Interviewer: The target is a UmuC domain-containing protein from an Altiarchaeales archaeon, possibly just one domain: MEISNIGKSTGIKIDMGNANLLLIKADKGFIMCGYLDMETAEKLKDAACIVKGVKNFDDMLNGKIVKVTTNARELGIKEGMSGKDALKILEK

The starting minibinder is: SRRIDGIDARTLLIILLAQLKKELPKKGDKDVEELLERFEEALEEGDEREAIRLAEKILDMVDSDEVSAVRQFLKVAIEVWDDENS

Predicted complex (target, then binder):
Amino acid sequence: MEISNIGKSTGIKIDMGNANLLLIKADKGFIMCGYLDMETAEKLKDAACIVKGVKNFDDMLNGKIVKVTTNARELGIKEGMSGKDALKILEK
Amino acid sequence: SRRIDGIDARTLLIILLAQLKKELPKKGDKDVEELLERFEEALEEGDEREAIRLAEKILDMVDSDEVSAVRQFLKVAIEVWDDENS
């Protein structure tokens, strides 16, 4: 497991063998890789969003959000937004 | 710069629950499905100790190489929780 500072936030990277589990945790919520499922995050009312096809944190920041929980949408995060812009919202 | 301080047990347990739902056989084992529901309820209630107990129970029941990475992740979640509650 690797833990890194990503601006004001924290990145977690775990080698799962077949893929990397990637997450960036901010004050108000988190960005997840497509390996994780949003159903749980939505049910727990977390502000979460997904970027697909990422291998590292830079890919997450440069990629585009493809799924957004209800609470993340209420913060202003939308599909098509860059991971970097979504993270700025989650860090507020 | 706060590396480990930026991660809390609740976040890791949410990830663990999502991963278990994705990787476990979804049919034929109603006991595992019930435990997953209880795990989710524990997180909704903020009872991280109970969530960990349930996760350990689920992983003992499935005893499969397919969840080996998830077992490692649970160990990390427990370590973070223990640190928070020391």

Designer: None of these binders has been made or tested, and every structure and binding effect is a prediction.

Interviewer: What does E40Q do?

Designer: It is predicted to weaken binding. Glu40, in the binder's second helix, forms a salt bridge with target Lys43. Glutamine keeps the size but drops the charge, which probably explains the loss, though the mutant cannot be placed reliably.

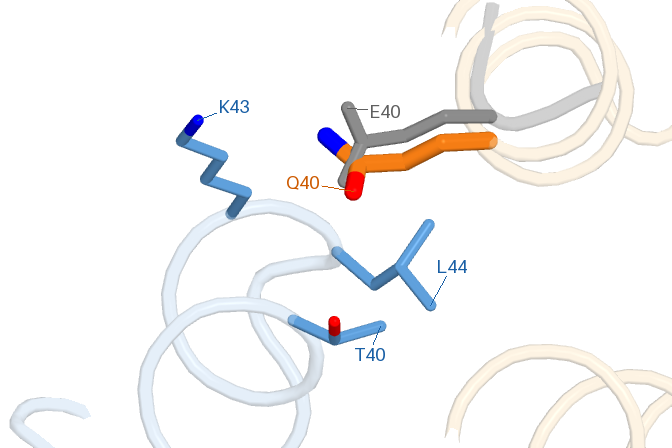
E40Q near target Thr40, Lys43 and Leu44, with the old side chain gray, the new orange and the target blue. Each close-up shows one of several predicted models, with close polar atoms joined by dashes; the text follows the consensus of the predictions, so the two can differ.

Interviewer: And K21F, in the first helix?

Designer: Predicted binding is sharply reduced. Lys21 hydrogen-bonds to target Thr40, which a phenyl ring cannot do. The binding geometry becomes uncertain, and lysine stays.

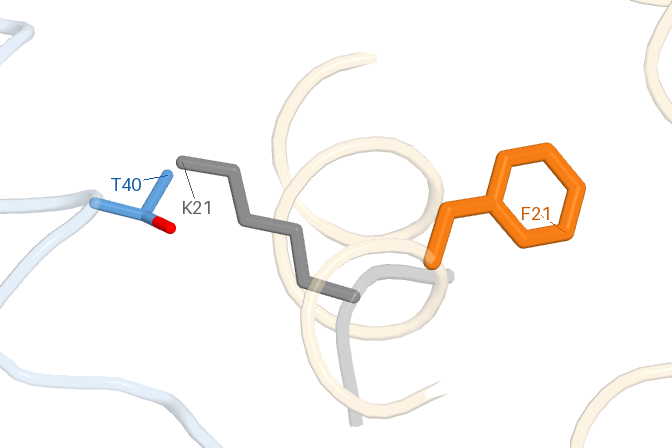
K21F beside target Thr40.

Interviewer: What about R3Y/D63K, both in loops?

Designer: The predicted effect is negative. Arg3 only grazes target Asn5, and Asp63 has no lasting contact. The mutant's position is unclear, and those contacts don't explain the decline.

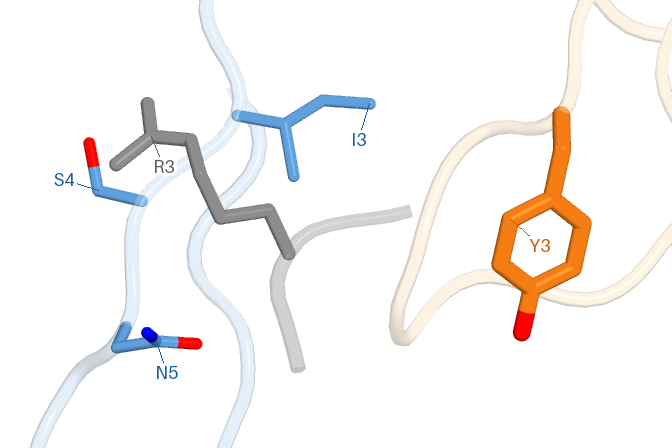
R3Y overlaid on the earlier design's pose, near target Ile3, Ser4 and Asn5.

Interviewer: How does K22R/Q72E fare?

Designer: It is a better predicted binder and becomes the template, the design that further changes build on. Arg22, like the lysine, lies against target Tyr35 and hydrogen-bonds to its backbone. Position 72 has no stable contact before or after, so the source of the gain is unclear.

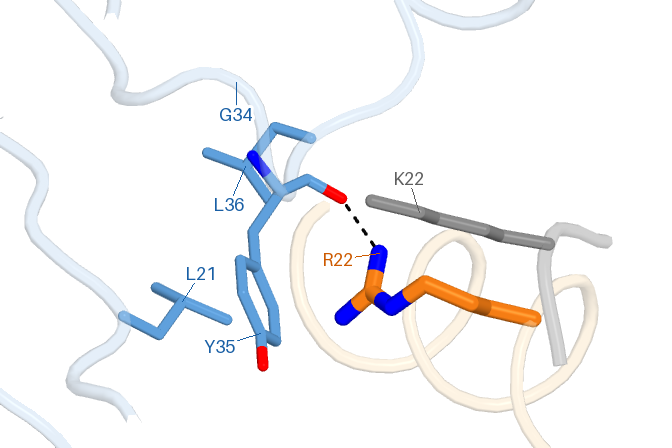
K22R with target Leu21, Gly34, Tyr35 and Leu36.

Interviewer: What happens with I15L/L17R?

Designer: Predicted binding falls steeply, with no dependable arrangement of the complex. In the template, Ile15 nestles against target Leu21, Leu23 and Leu36, and Leu17 against target Thr40. Altered branching at 15 or the new charge at 17 could spoil that fit.

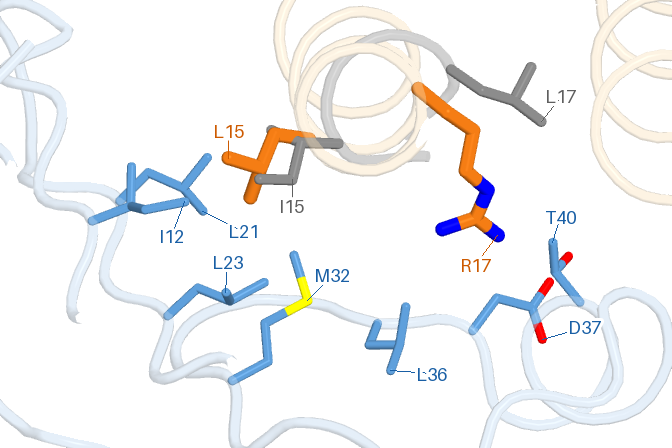
I15L/L17R among target Ile12, Leu21, Leu23, Met32, Leu36, Asp37 and Thr40.

Interviewer: And R22L/E40G?

Designer: This is a far poorer predicted binder, with an uncertain placement. Leucine cannot make Arg22's hydrogen bond to the target's Tyr35 backbone. Glycine gives up Glu40's bonds to target Thr40 and Lys43 and may loosen the helix. Either change could be responsible.

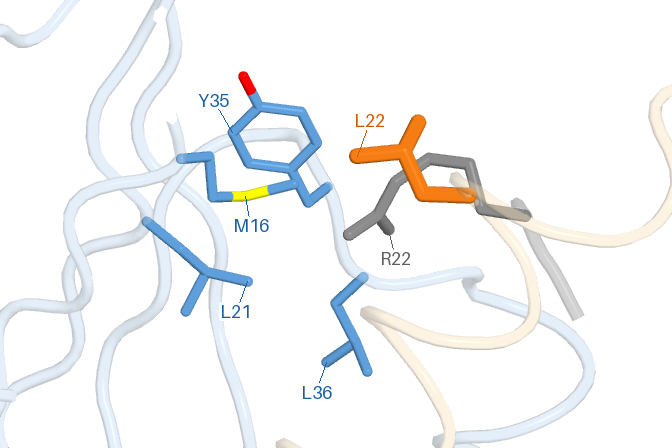
R22L near target Met16, Leu21, Tyr35 and Leu36.

Interviewer: What does A18S do?

Designer: It is predicted to strengthen binding and joins the template. Ala18, in the first helix, rests on target Leu36. Serine keeps that contact, reaches target Tyr35 and hydrogen-bonds to the backbone of target Asp37. A small hydroxyl seems well suited to this loop. Elsewhere, binder Asp8, Thr11 and Ile15 gain contacts with target Lys25, Phe30 and Met32, respectively.

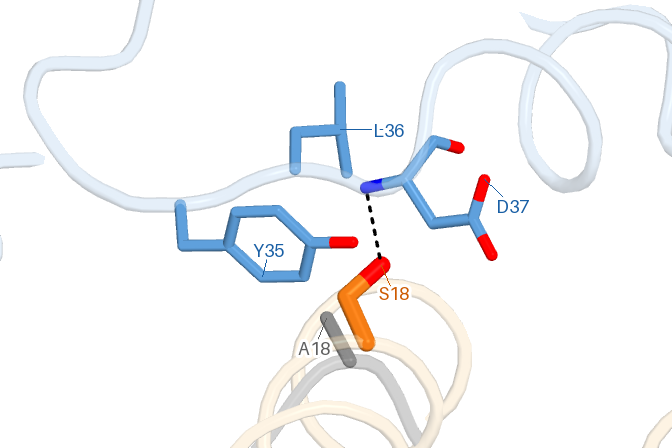
A18S beside target Tyr35, Leu36 and Asp37.

Interviewer: What about I15T?

Designer: Predicted binding is reduced. Ile15 now sits against target Leu23, Phe30 and Met32, whereas threonine meets Leu21 and Met32. Binder Ser18 and Gln19 also lose contacts with target Tyr35. A smaller, more polar side chain probably fills this oily patch less well.

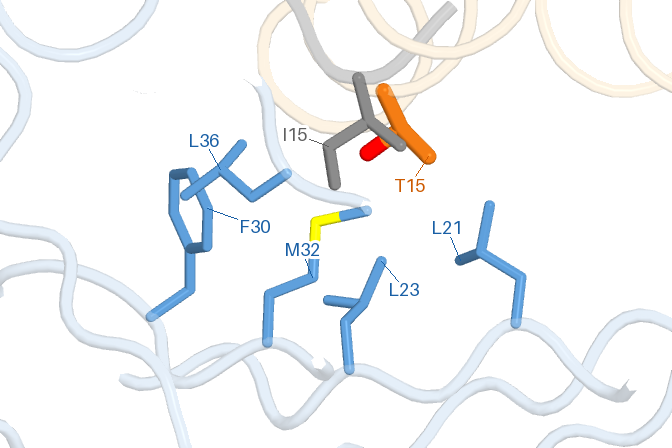
I15T among target Leu21, Leu23, Phe30, Met32 and Leu36.

Interviewer: And G6R/R10H?

Designer: Predicted binding is essentially unchanged, so the template stays. Arg6 hydrogen-bonds to target Asn5 and leans on Thr10, which glycine hardly reaches. His10 trades arginine's hydrogen bond to the target's Leu44 backbone for packing there and a bond to Asp46. Binder Glu40 loses its bond to target Thr40, so gains and losses may cancel.

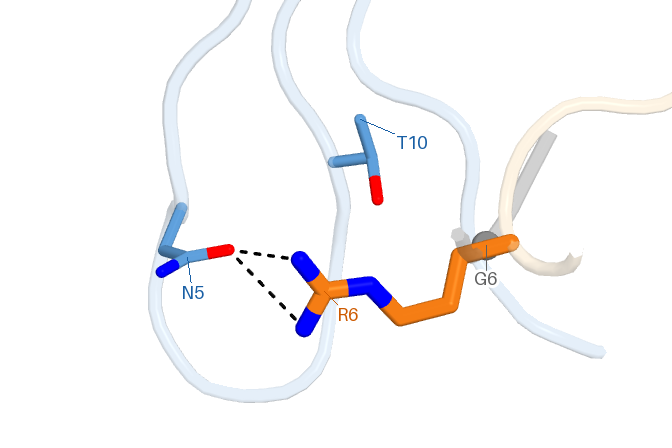
G6R near target Asn5 and Thr10.

Interviewer: How about D5S/L12M?

Designer: The predicted effect is about neutral, and neither is kept. The backbone hydrogen bond from binder position 5 to target Thr10 fades, as does Leu12's faint contact with target Leu23. Both appear peripheral in this template.

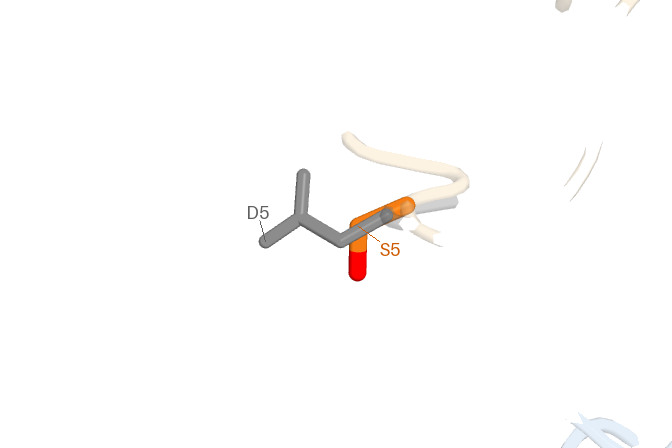
D5S, with no target residue close enough to draw.

Interviewer: What does L43E do, in the second helix?

Designer: It is predicted to weaken binding greatly. Glutamate still touches target Leu44, as leucine does, but puts a charge against a hydrocarbon side chain. That mismatch may unsettle the wider interface, since binder Ser18 loses target Tyr35, and Gln19 loses both Met16 and its bond to the Tyr35 backbone.

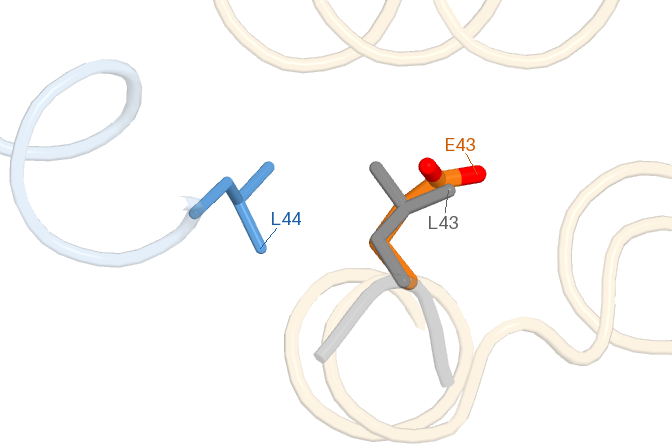
L43E against target Leu44.

Interviewer: And G6K/I7E, in the opening loop?

Designer: That mutant is a poorer predicted binder. Lys6 finds no regular partner. Glu7 swaps isoleucine's packing on target Ile12 and Lys25 for a salt bridge with Lys25, while binder Asp8 loses its own bridge to that lysine. The pair may simply relocate a salt bridge at the expense of nonpolar contact.

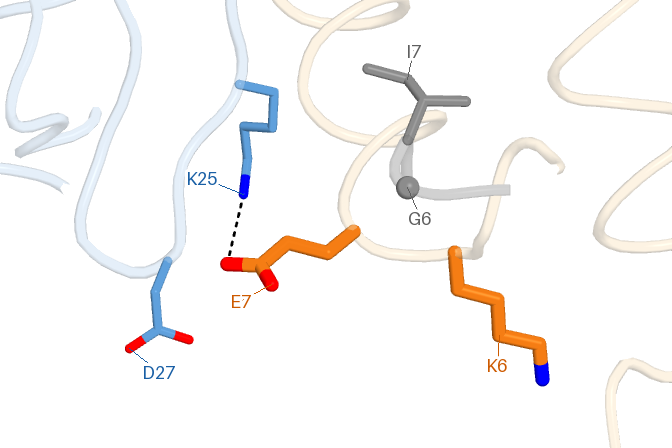
G6K/I7E near target Lys25 and Asp27, with the old binder overlaid on the new pose.

Interviewer: What about I14F/F73D?

Designer: Predicted binding is improved, and both enter the template. Ile14, in the first helix, touches target Leu44, but phenylalanine reaches across target Leu23, Phe30, Met32, Leu36, Thr40 and Ala41. In the fourth helix, position 73 moves from target Ile14 to Met1, which binder Leu12 now meets too. The ring filling a largely hydrophobic pocket is a plausible cause, but neither change appears alone.

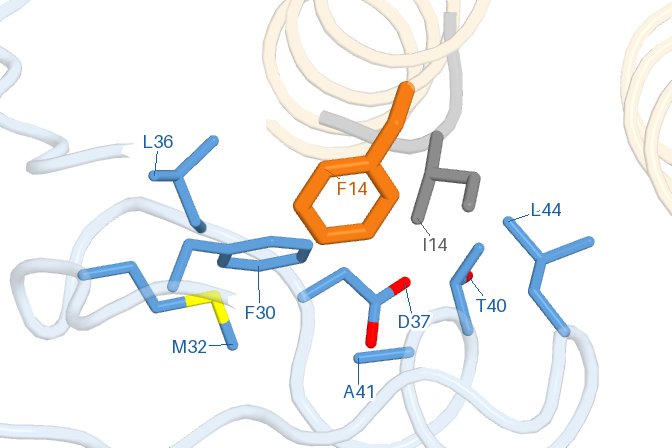
I14F among target Phe30, Met32, Leu36, Asp37, Thr40, Ala41 and Leu44.

Interviewer: How does R10L/F14M fare?

Designer: The predicted effect is strongly negative, and no clear binding position emerges. Leucine cannot supply Arg10's salt bridge to target Asp46 or its hydrogen bond to the Leu44 backbone. Flexible methionine may also fill the pocket less well than Phe14. Their shares can't be separated.

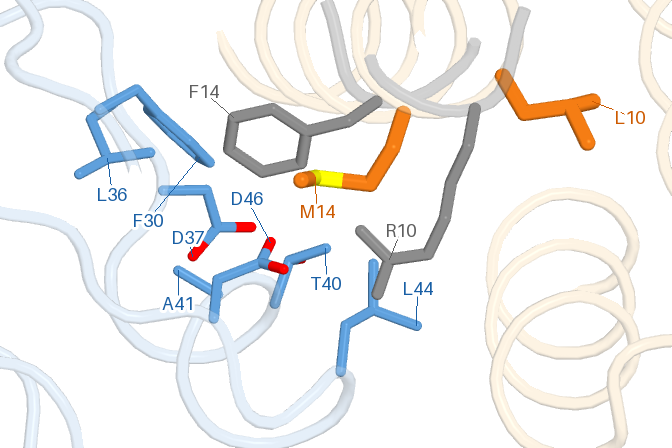
R10L/F14M near target Phe30, Leu36, Asp37, Thr40, Ala41, Leu44 and Asp46.

Interviewer: And G6H/Q19M?

Designer: Predicted binding is reduced. His6 adds packing and a backbone hydrogen bond at target Thr10, while Met19 touches target Leu21 just as glutamine does. Binder Arg22 gains hydrogen bonds to the target's backbone, but Glu40 loses target Thr40. These mixed shifts offer no clear explanation.

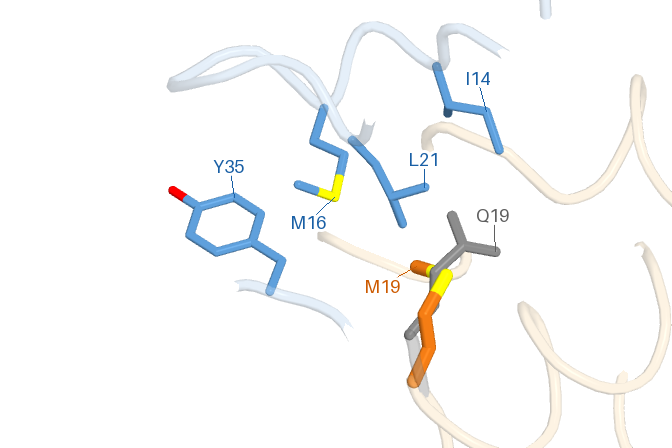
Q19M near target Ile14, Met16, Leu21 and Tyr35.

Interviewer: What does L12N do?

Designer: It gives a much poorer predicted binder. Leu12, in the first helix, now lies against target Met1. Asparagine scarcely reaches it, and binder Asp73 loses that contact too. Since methionine was tolerated in a mutant of an earlier template, this position probably needs nonpolar character, perhaps also for the binder's own fold.

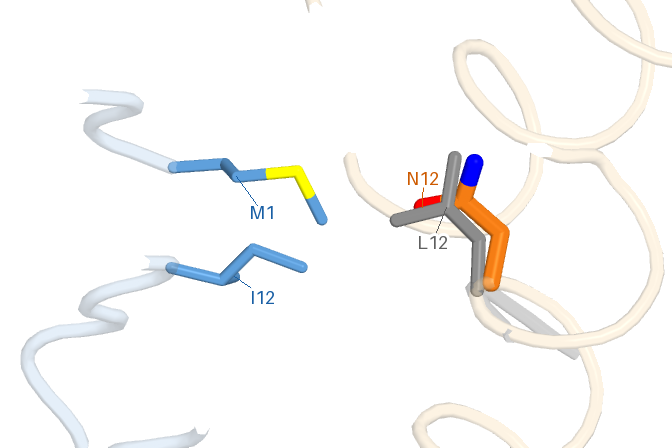
L12N near target Met1 and Ile12.

Interviewer: Which design is best overall?

Designer: The template carrying I14F/A18S/K22R/Q72E/F73D, a far better predicted binder than the start, with a confidently modelled interface.

Its sequence is: SRRIDGIDARTLLFILLSQLKRELPKKGDKDVEELLERFEEALEEGDEREAIRLAEKILDMVDSDEVSAVREDLKVAIEVWDDENS

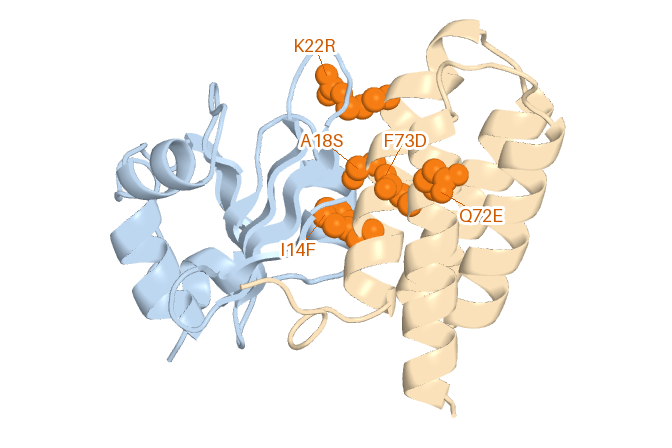
The final complex, with the target pale blue, the binder pale orange and side chains that differ from the start as orange spheres.

Interviewer: So what does this target want from a binder?

Designer: The predictions favor a first helix that lays nonpolar side chains on the target's hydrophobic face: Phe14 in the pocket around Phe30, Met32 and Leu36, Ile15 against Leu21 and Leu23, and Leu12 beside Met1. Binder Ile7 and Leu43 extend that cover to target Ile12 and Leu44.

Around this core, they favor well-matched polar groups. Binder Ser18 supplies a small hydroxyl for the target's Asp37 backbone, Lys21 bonds to Asp37 and Thr40, and Glu40 offers a negative charge to Lys43. Binder Arg10 pairs with target Asp46, and Arg22 rests on Tyr35, though the evidence for these, as for Phe14 and Ile7, comes from paired changes.

The predictions argue against polar or charged replacements at binder positions 12, 15 and 43, an aromatic ring at 21, and removing the charge at 40. Extra contacts from the opening loop bring no predicted gain in these mutants.